# Changing a nanobody's interface with a nucleotidyltransferase domain

A valine on one helix of the target lay where four side chains of the starting nanobody converged. The target was a nucleotidyltransferase domain-containing protein from the TACK group of archaea, and the valine belonged to a hydrophobic patch bordered by charged residues.

Target sequence: MRREAEEAVKKLLEALSRVINVEEAFIFGSSVKGDWLKESDVDLVVISRDFEKMPFIKRLDLIEEIQWKQRIKPHIEVFPYTPRELREKLEASAVIRDASRYWRRVQKVKPSG

Starting nanobody (VHH, 119 residues): QVQLQESGGGLVQPGGSLRLSCAASGFTVSDYYMSWVRQAPGEGREWVSTIWPNDGSTYYADSVKGRFTIARDNVKNTLYLLMDSLKSDDTAVYYCARIDFGDDGLDYWGQGTQVTVSS

A model of the two together, with the target as the first chain:
Amino acid sequence: MRREAEEAVKKLLEALSRVINVEEAFIFGSSVKGDWLKESDVDLVVISRDFEKMPFIKRLDLIEEIQWKQRIKPHIEVFPYTPRELREKLEASAVIRDASRYWRRVQKVKPSG
Amino acid sequence: QVQLQESGGGLVQPGGSLRLSCAASGFTVSDYYMSWVRQAPGEGREWVSTIWPNDGSTYYADSVKGRFTIARDNVKNTLYLLMDSLKSDDTAVYYCARIDFGDDGLDYWGQGTQVTVSS
């Protein structure tokens, strides 16, 4: 996994943890598969039960605001799910199912104060 | 100058209630993500609740759902945390925070107010 992608993911998760409980996160895409011939992409599944009362578009709005304000590079494509939604996506989404075979768990990052 | 000042903490018995206040100056609370965060002795900081800018959607950590209510008063420019059914695990210093997501990671924090739940 490229150092820039790892740092970008840590910045995003740290900021997100200031407003929700981030329970788990999994990184996938070319940044994990080591496809050195391709422009790296960063894909991230973020799991939180706090998303249950948050419409999907609001989850995306929050995450894009963080990335814009913190100038996160490379840009991360985030899949913000509840635990139940992840189970459903593993059944219904070939993209998520394929990613689950190789994705890497991100270690927990403490909120900075 | 942005300032946040918490108040309303104290000693309370299990099952009791408290209302925390956070007086804000230098900005309009309804324009920002405003959060309550707590820190128990020897622990890291734990997110408690956030009220979103504009429409005021509210979100809570699982540990406090159904017991705590975040609210704001735009006339007084004040954030509240109404705490009911308090448990010993709620003992902590409670901080009010304006969450900016700025590129240096600086949020604005109050000084904190101590909540102690003991019999």

However plausible, all structures and binding effects here were predicted, not measured. Numbering ran sequentially along each chain and followed no antibody scheme.

That valine, target V19, met binder W47, T50, I99 and F101. Around it, binder D55, K65 and D107 formed salt bridges with target K58, D50 and R18, respectively. A script chose each change and applied it to the parent sequence, meaning the best design up to that point.

## Mutant 1: I99L

Binder I99, in CDR3, rested against target V19. With leucine there, the binder was predicted to bind about as before, and the change was not kept. L99 only grazed target R18 and V19, and binder W47 lost its hydrogen bond to the V19 backbone. Another branched aliphatic residue was apparently an adequate substitute.

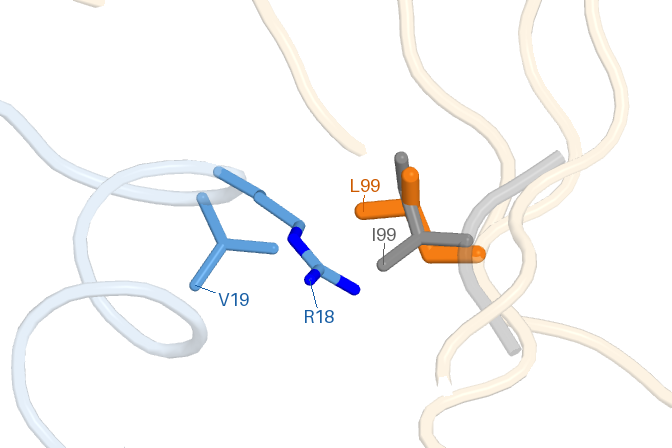
I99L beside target R18 and V19, with the old side chain gray, the new one orange and target residues blue. Each close-up shows one of several predicted models, with close polar atoms joined by dashes; the text follows the consensus of the predictions, so the two can differ.

## Mutant 2: D100K

This change reversed the charge of binder D100, a CDR3 residue in marginal contact with target K69. Once lysine was in the sequence, predicted affinity was far lower, and the mutant was dropped. No reliable binding pose emerged. Repulsion from K69 or a disturbed loop shape could have been responsible.

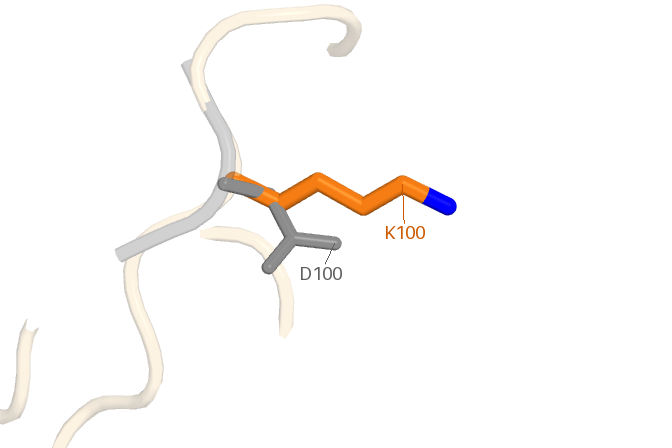
D100K, with no target residue near enough to be drawn.

## Mutant 3: F101Y

Binder F101, in CDR3, nestled among target A15, V19, L62, I66 and K69. Once tyrosine was introduced, the nanobody became a weaker binder in the prediction, so phenylalanine stayed. Y101 hydrogen-bonded to the A15 backbone and reached target Q70, but no longer packed against V19 or L62. Accommodating the hydroxyl probably drew the ring away from the hydrophobic patch.

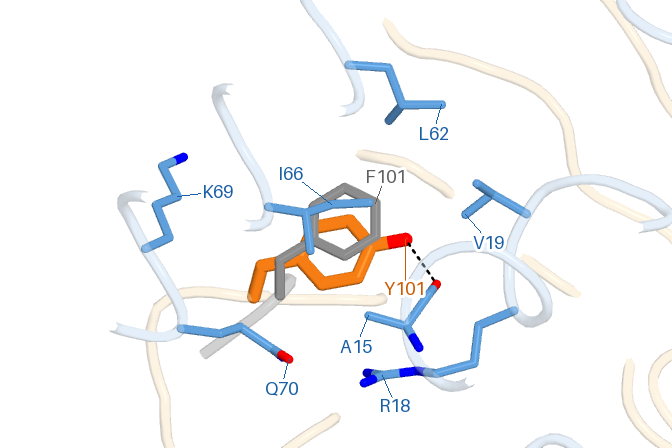
F101Y among target A15, V19, L62, I66, K69 and Q70.

## Mutant 4: Y33D

Binder Y33, in CDR1, lay against target L62 and E65 and hydrogen-bonded to E65. Computationally, the binder carrying aspartate bound far less favorably than the parent sequence and was discarded. Its position on the target was uncertain. The change removed a ring suited to L62 and probably set a negative charge against E65.

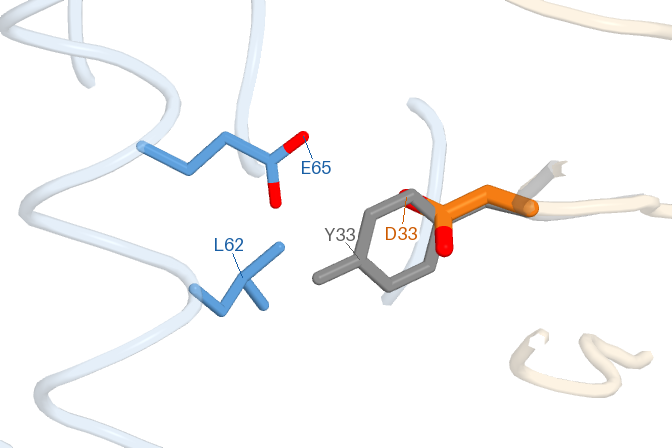
Y33D overlaid on the parent's pose, with target L62 and E65.

## Mutant 5: F101S

Serine replaced the binder's CDR3 ring that contacted target A15, V19, L62, I66 and K69. Modeling suggested that the binder lost a great deal of affinity, and the parent sequence stood. The mutant could not be placed with confidence. Together with the tyrosine result, this implied that the pocket favored a large, wholly nonpolar side chain.

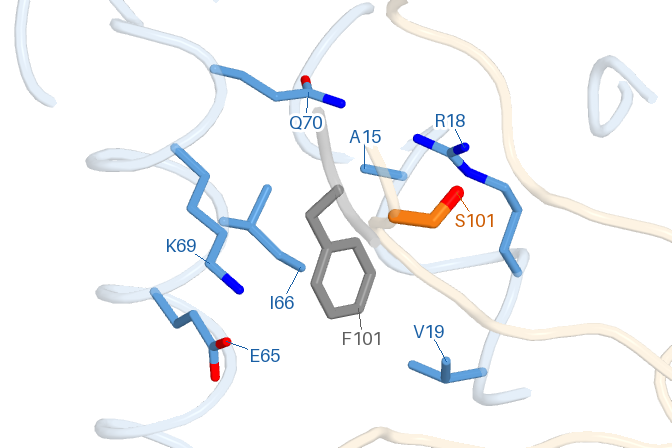
F101S overlaid on the parent's pose, near target A15, V19, I66 and K69.

## Mutant 6: S35R

Binder S35, in CDR1, only brushed target R18 and V19. Given arginine, the binder was expected to bind about as readily as before, and serine was retained. R35 packed against target R18, bringing like charges together. Binder W47 moved its hydrogen bond from the V19 backbone to that of R18, while binder Y33 traded packing on target E65 for V19. The new contacts may have been offset by repulsion and lost packing.

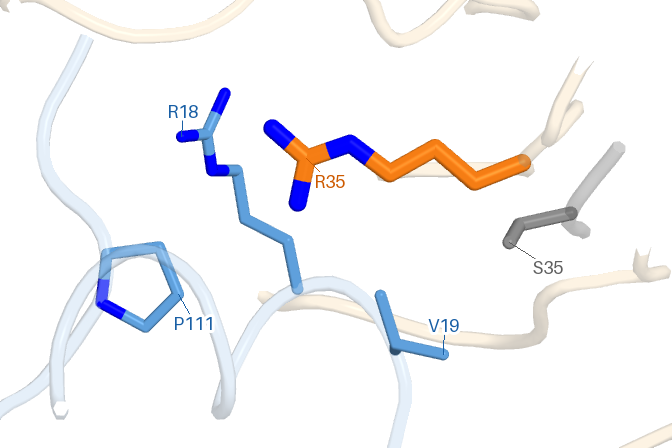
S35R with target R18, V19 and P111.

## Mutant 7: D100G

Glycine removed the side chain of binder D100, which had scarcely reached target K69. With this change in CDR3, computed affinity was much lower, and it was not adopted. There was no dependable pose to interpret. Since both lysine and glycine were costly despite so little direct contact, the aspartate may have supported the loop's shape or complemented the nearby positive charge.

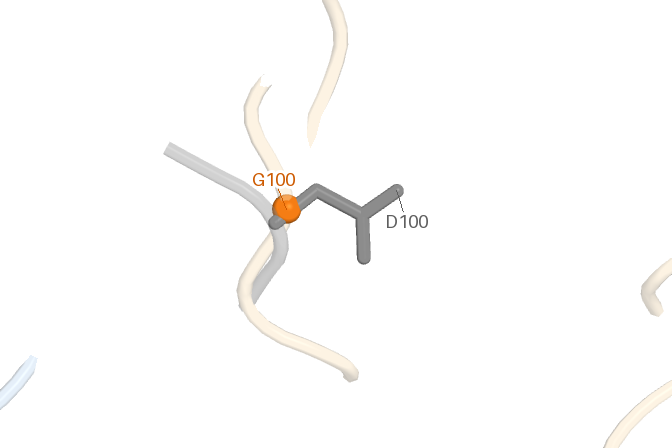
D100G overlaid on the parent's pose, with no target residue close enough to show.

## Mutant 8: Y33N

Asparagine replaced binder Y33, the CDR1 partner of target L62 and E65. The nanobody became a weaker binder by prediction, and tyrosine stayed. The pose was again unreliable. The penalty was milder than with aspartate, consistent with avoiding repulsion from E65, but a neutral amide apparently could not stand in for the phenol ring.

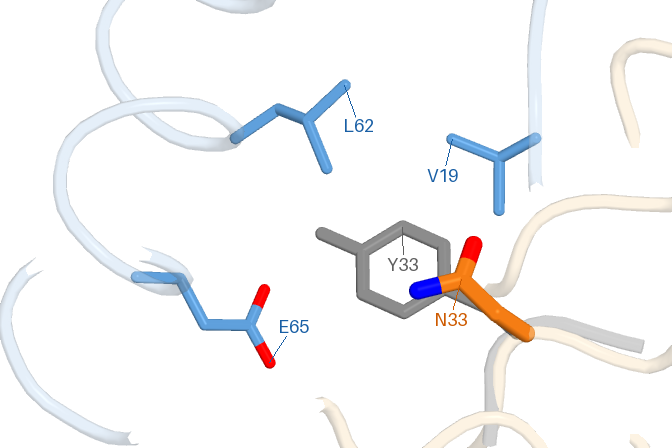
Y33N with target V19, L62 and E65.

## Mutant 9: Y33E

Glutamate went into the same binder position, where tyrosine had packed against target L62 and hydrogen-bonded to E65. Computed binding compared very unfavorably with that of the parent sequence, which was kept. No trustworthy pose was found. Greater reach than aspartate did not help, presumably because the ring was still missing and the charge still clashed.

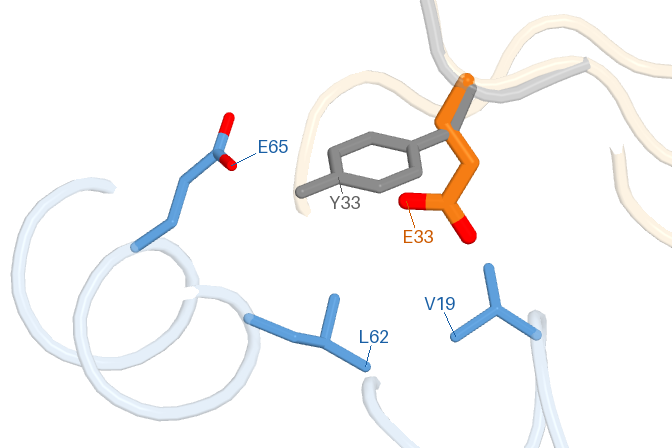
Y33E overlaid on the parent's pose, with target V19, L62 and E65.

## Mutant 10: G102Y

Binder G102, in CDR3, made only glancing contact with target K69 and Q70. Modeling suggested that the binder roughly retained its affinity with tyrosine, and the change was not carried forward. Y102 leaned on K69, and binder F101 added contact with target E65. The position seemed to have room for a ring, but the extra packing brought no clear benefit.

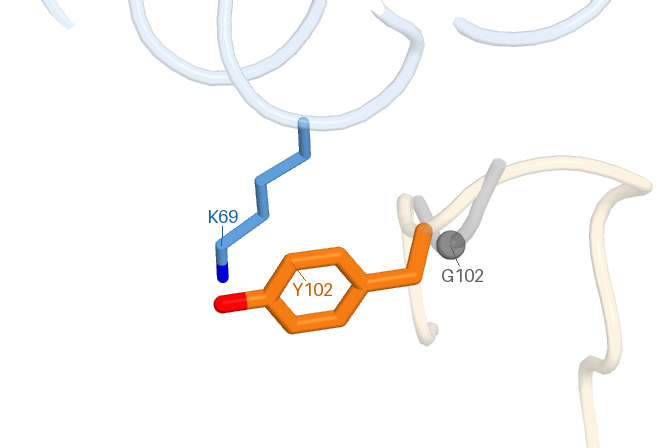
G102Y beside target K69.

## Mutant 11: S57P

Binder S57, in CDR2, lay just within reach of target K58. With proline, the binder was predicted to bind much as before, so the parent sequence remained. P57 made no consistent target contact. Elsewhere, binder S35 and W47 gained hydrogen bonds to the target R18 backbone, while binder Y33 and W47 lost theirs to target E65 and V19. These shifts may have roughly cancelled.

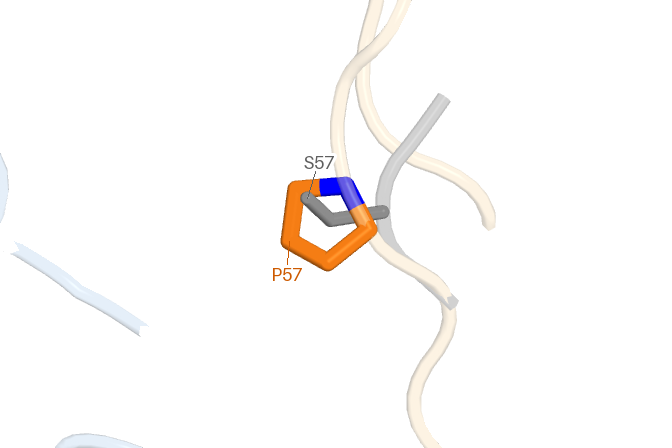
S57P with the parent overlaid on the new pose and no target residue near enough to draw.

## Mutant 12: Y33R

Arginine brought a positive charge to binder position 33, whose tyrosine had contacted target L62 and E65. Once it was in the sequence, modeled affinity was far lower, and the mutant was set aside. It had no convincing pose, although arginine could in principle pair with E65. Acidic, neutral and basic replacements had all fared worse, pointing to the tyrosine ring as the likely requirement.

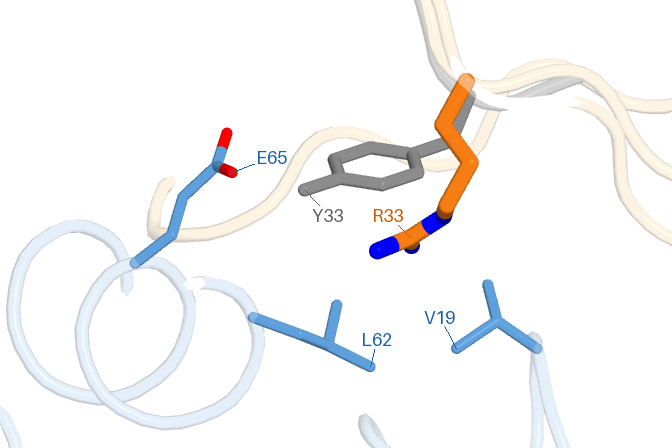
Y33R overlaid on the parent's pose, with target V19, L62 and E65.

## Mutant 13: D103W

Binder D103, in CDR3, skimmed target K69, Q70 and R71. Once tryptophan was introduced, the nanobody became a tighter binder in the prediction, and this mutant became the parent sequence.

W103 packed against Q70 and R71 and formed a backbone-to-backbone hydrogen bond with K69. The broad indole probably suited those long side chains, whose methylenes and flat end groups can lie against a ring. Binder S35 and W47 also gained hydrogen bonds to the target R18 backbone, but these had appeared with S57P without benefit, making the local contacts the likelier explanation.

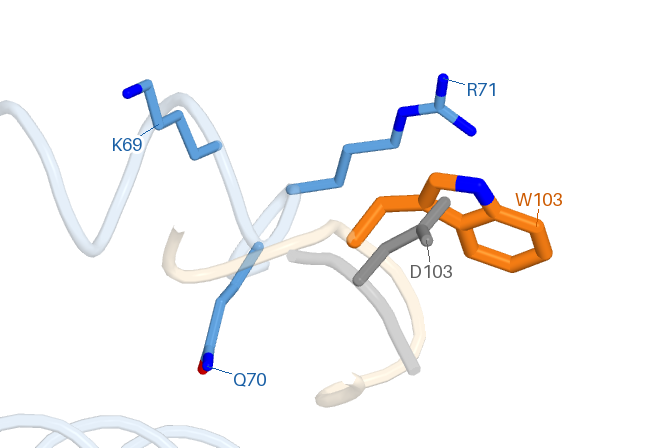
D103W with target K69, Q70 and R71.

## Mutant 14: W52R

Binder W52, in CDR2, sat against target M54, K58 and L62. Computationally, the binder carrying arginine bound far less favorably than the new parent sequence and was rejected. R52 barely reached M54 and K58, and the salt bridge from binder D55 to K58 disappeared. A positive side chain was probably a poor match for a hydrophobic surface beside a lysine.

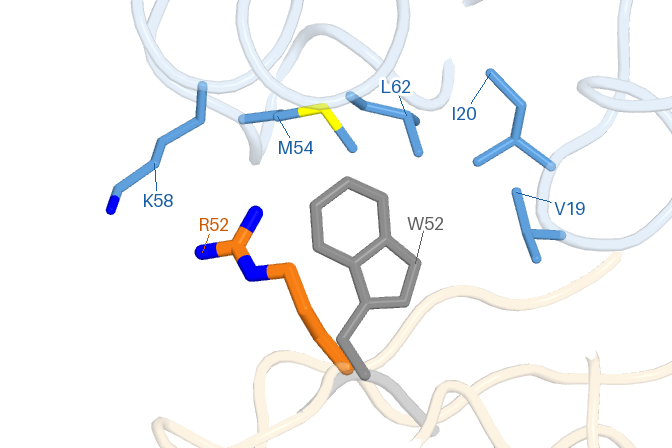
W52R with target V19, I20, M54, K58 and L62.

## Mutant 15: I99M

Methionine replaced binder I99, which had packed against target V19 from CDR3. Modeling suggested a large loss of affinity, and isoleucine was kept. M99 lay against target R18 instead. Leucine had been tolerated in the earlier parent sequence despite loosening the V19 contact, so a compact, branched shape may have mattered more than that contact alone.

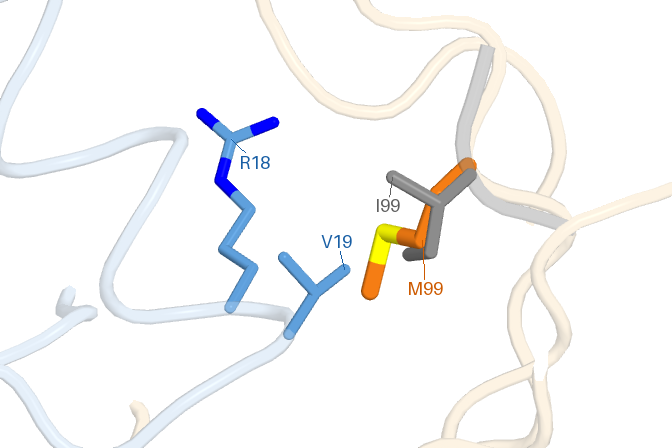
I99M beside target R18 and V19.

## Mutant 16: W52F

Phenylalanine put a smaller ring in place of binder W52, which had touched target M54, K58 and L62. The binder was now predicted to bind far more readily, and the change joined D103W in the parent sequence. F52 kept M54 and L62, gave up K58, and gained target V19 and I20. The compact, nonpolar ring probably settled further into the hydrophobic patch than the indole could.

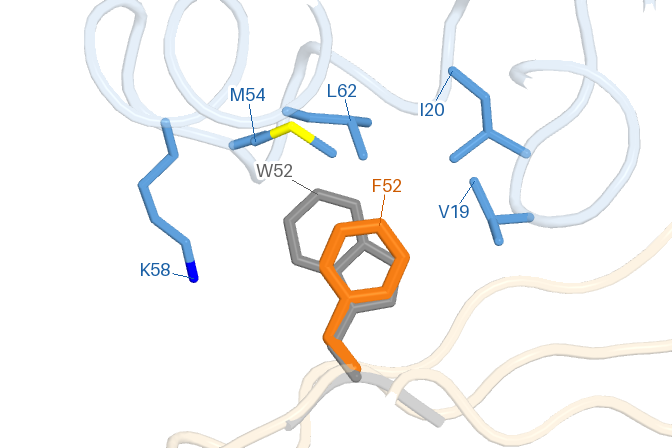
W52F with target V19, I20, M54, K58 and L62.

## Mutant 17: F52I

Isoleucine replaced binder F52, the CDR2 ring spanning target V19, I20, M54 and L62. With this change, expected affinity was much lower, and phenylalanine stayed. I52 had only faint contact with M54, and binder Y33 lost its hydrogen bond to target E65. Hydrophobicity alone seemed insufficient without the reach and flat face of a ring.

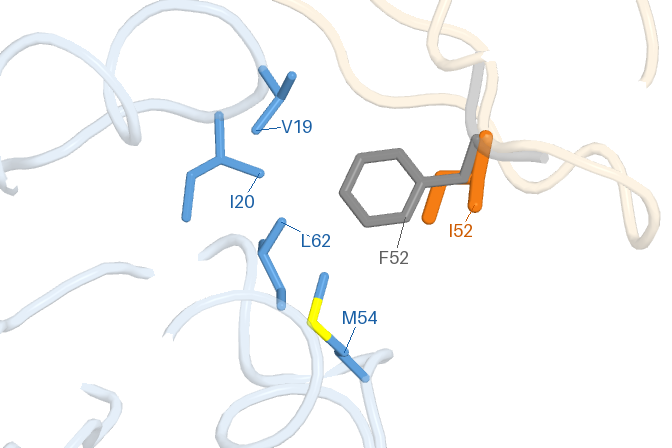
F52I with target V19, I20, M54 and L62.

## The resulting design and the target's preferences

The best design overall carried D103W and W52F. It was predicted to bind far better than the starting nanobody, with a confidently modeled interface.

Final sequence: QVQLQESGGGLVQPGGSLRLSCAASGFTVSDYYMSWVRQAPGEGREWVSTIFPNDGSTYYADSVKGRFTIARDNVKNTLYLLMDSLKSDDTAVYYCARIDFGWDGLDYWGQGTQVTVSS

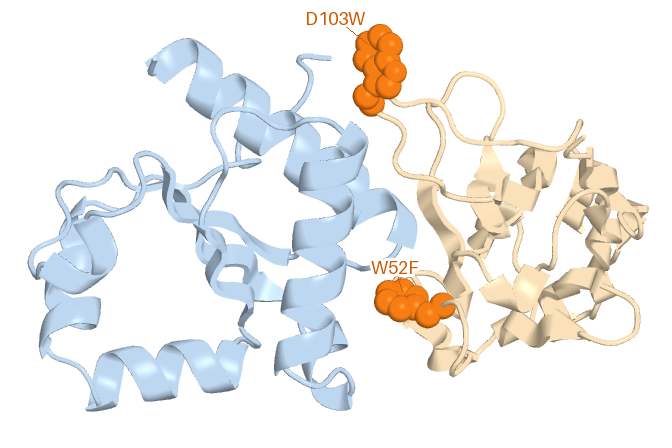
The whole final complex, with the target pale blue, the binder pale orange and the changed side chains, F52 and W103, as orange spheres.

The predictions favored well-fitted aromatic rings over the hydrophobic patch around target V19 and L62: phenylalanine at binder positions 52 and 101, and tyrosine at 33, where it also hydrogen-bonded to target E65. They further favored a branched aliphatic residue at binder position 99, aspartate at 100 despite its slight contact, and tryptophan at 103 against target Q70 and R71. Binder W47 and the salt bridges from binder D55, K65 and D107 remained in the interface, though no mutant tested them directly.

The changes to avoid, by these predictions, were nonaromatic replacements at binder positions 33, 52 and 101, an added hydroxyl at 101, methionine at 99, and lysine or glycine at 100. Those tried at 35, 57 and 102 made little difference. Ring size was best matched to location, with the smaller phenylalanine favored within the patch and the larger tryptophan at its polar edge.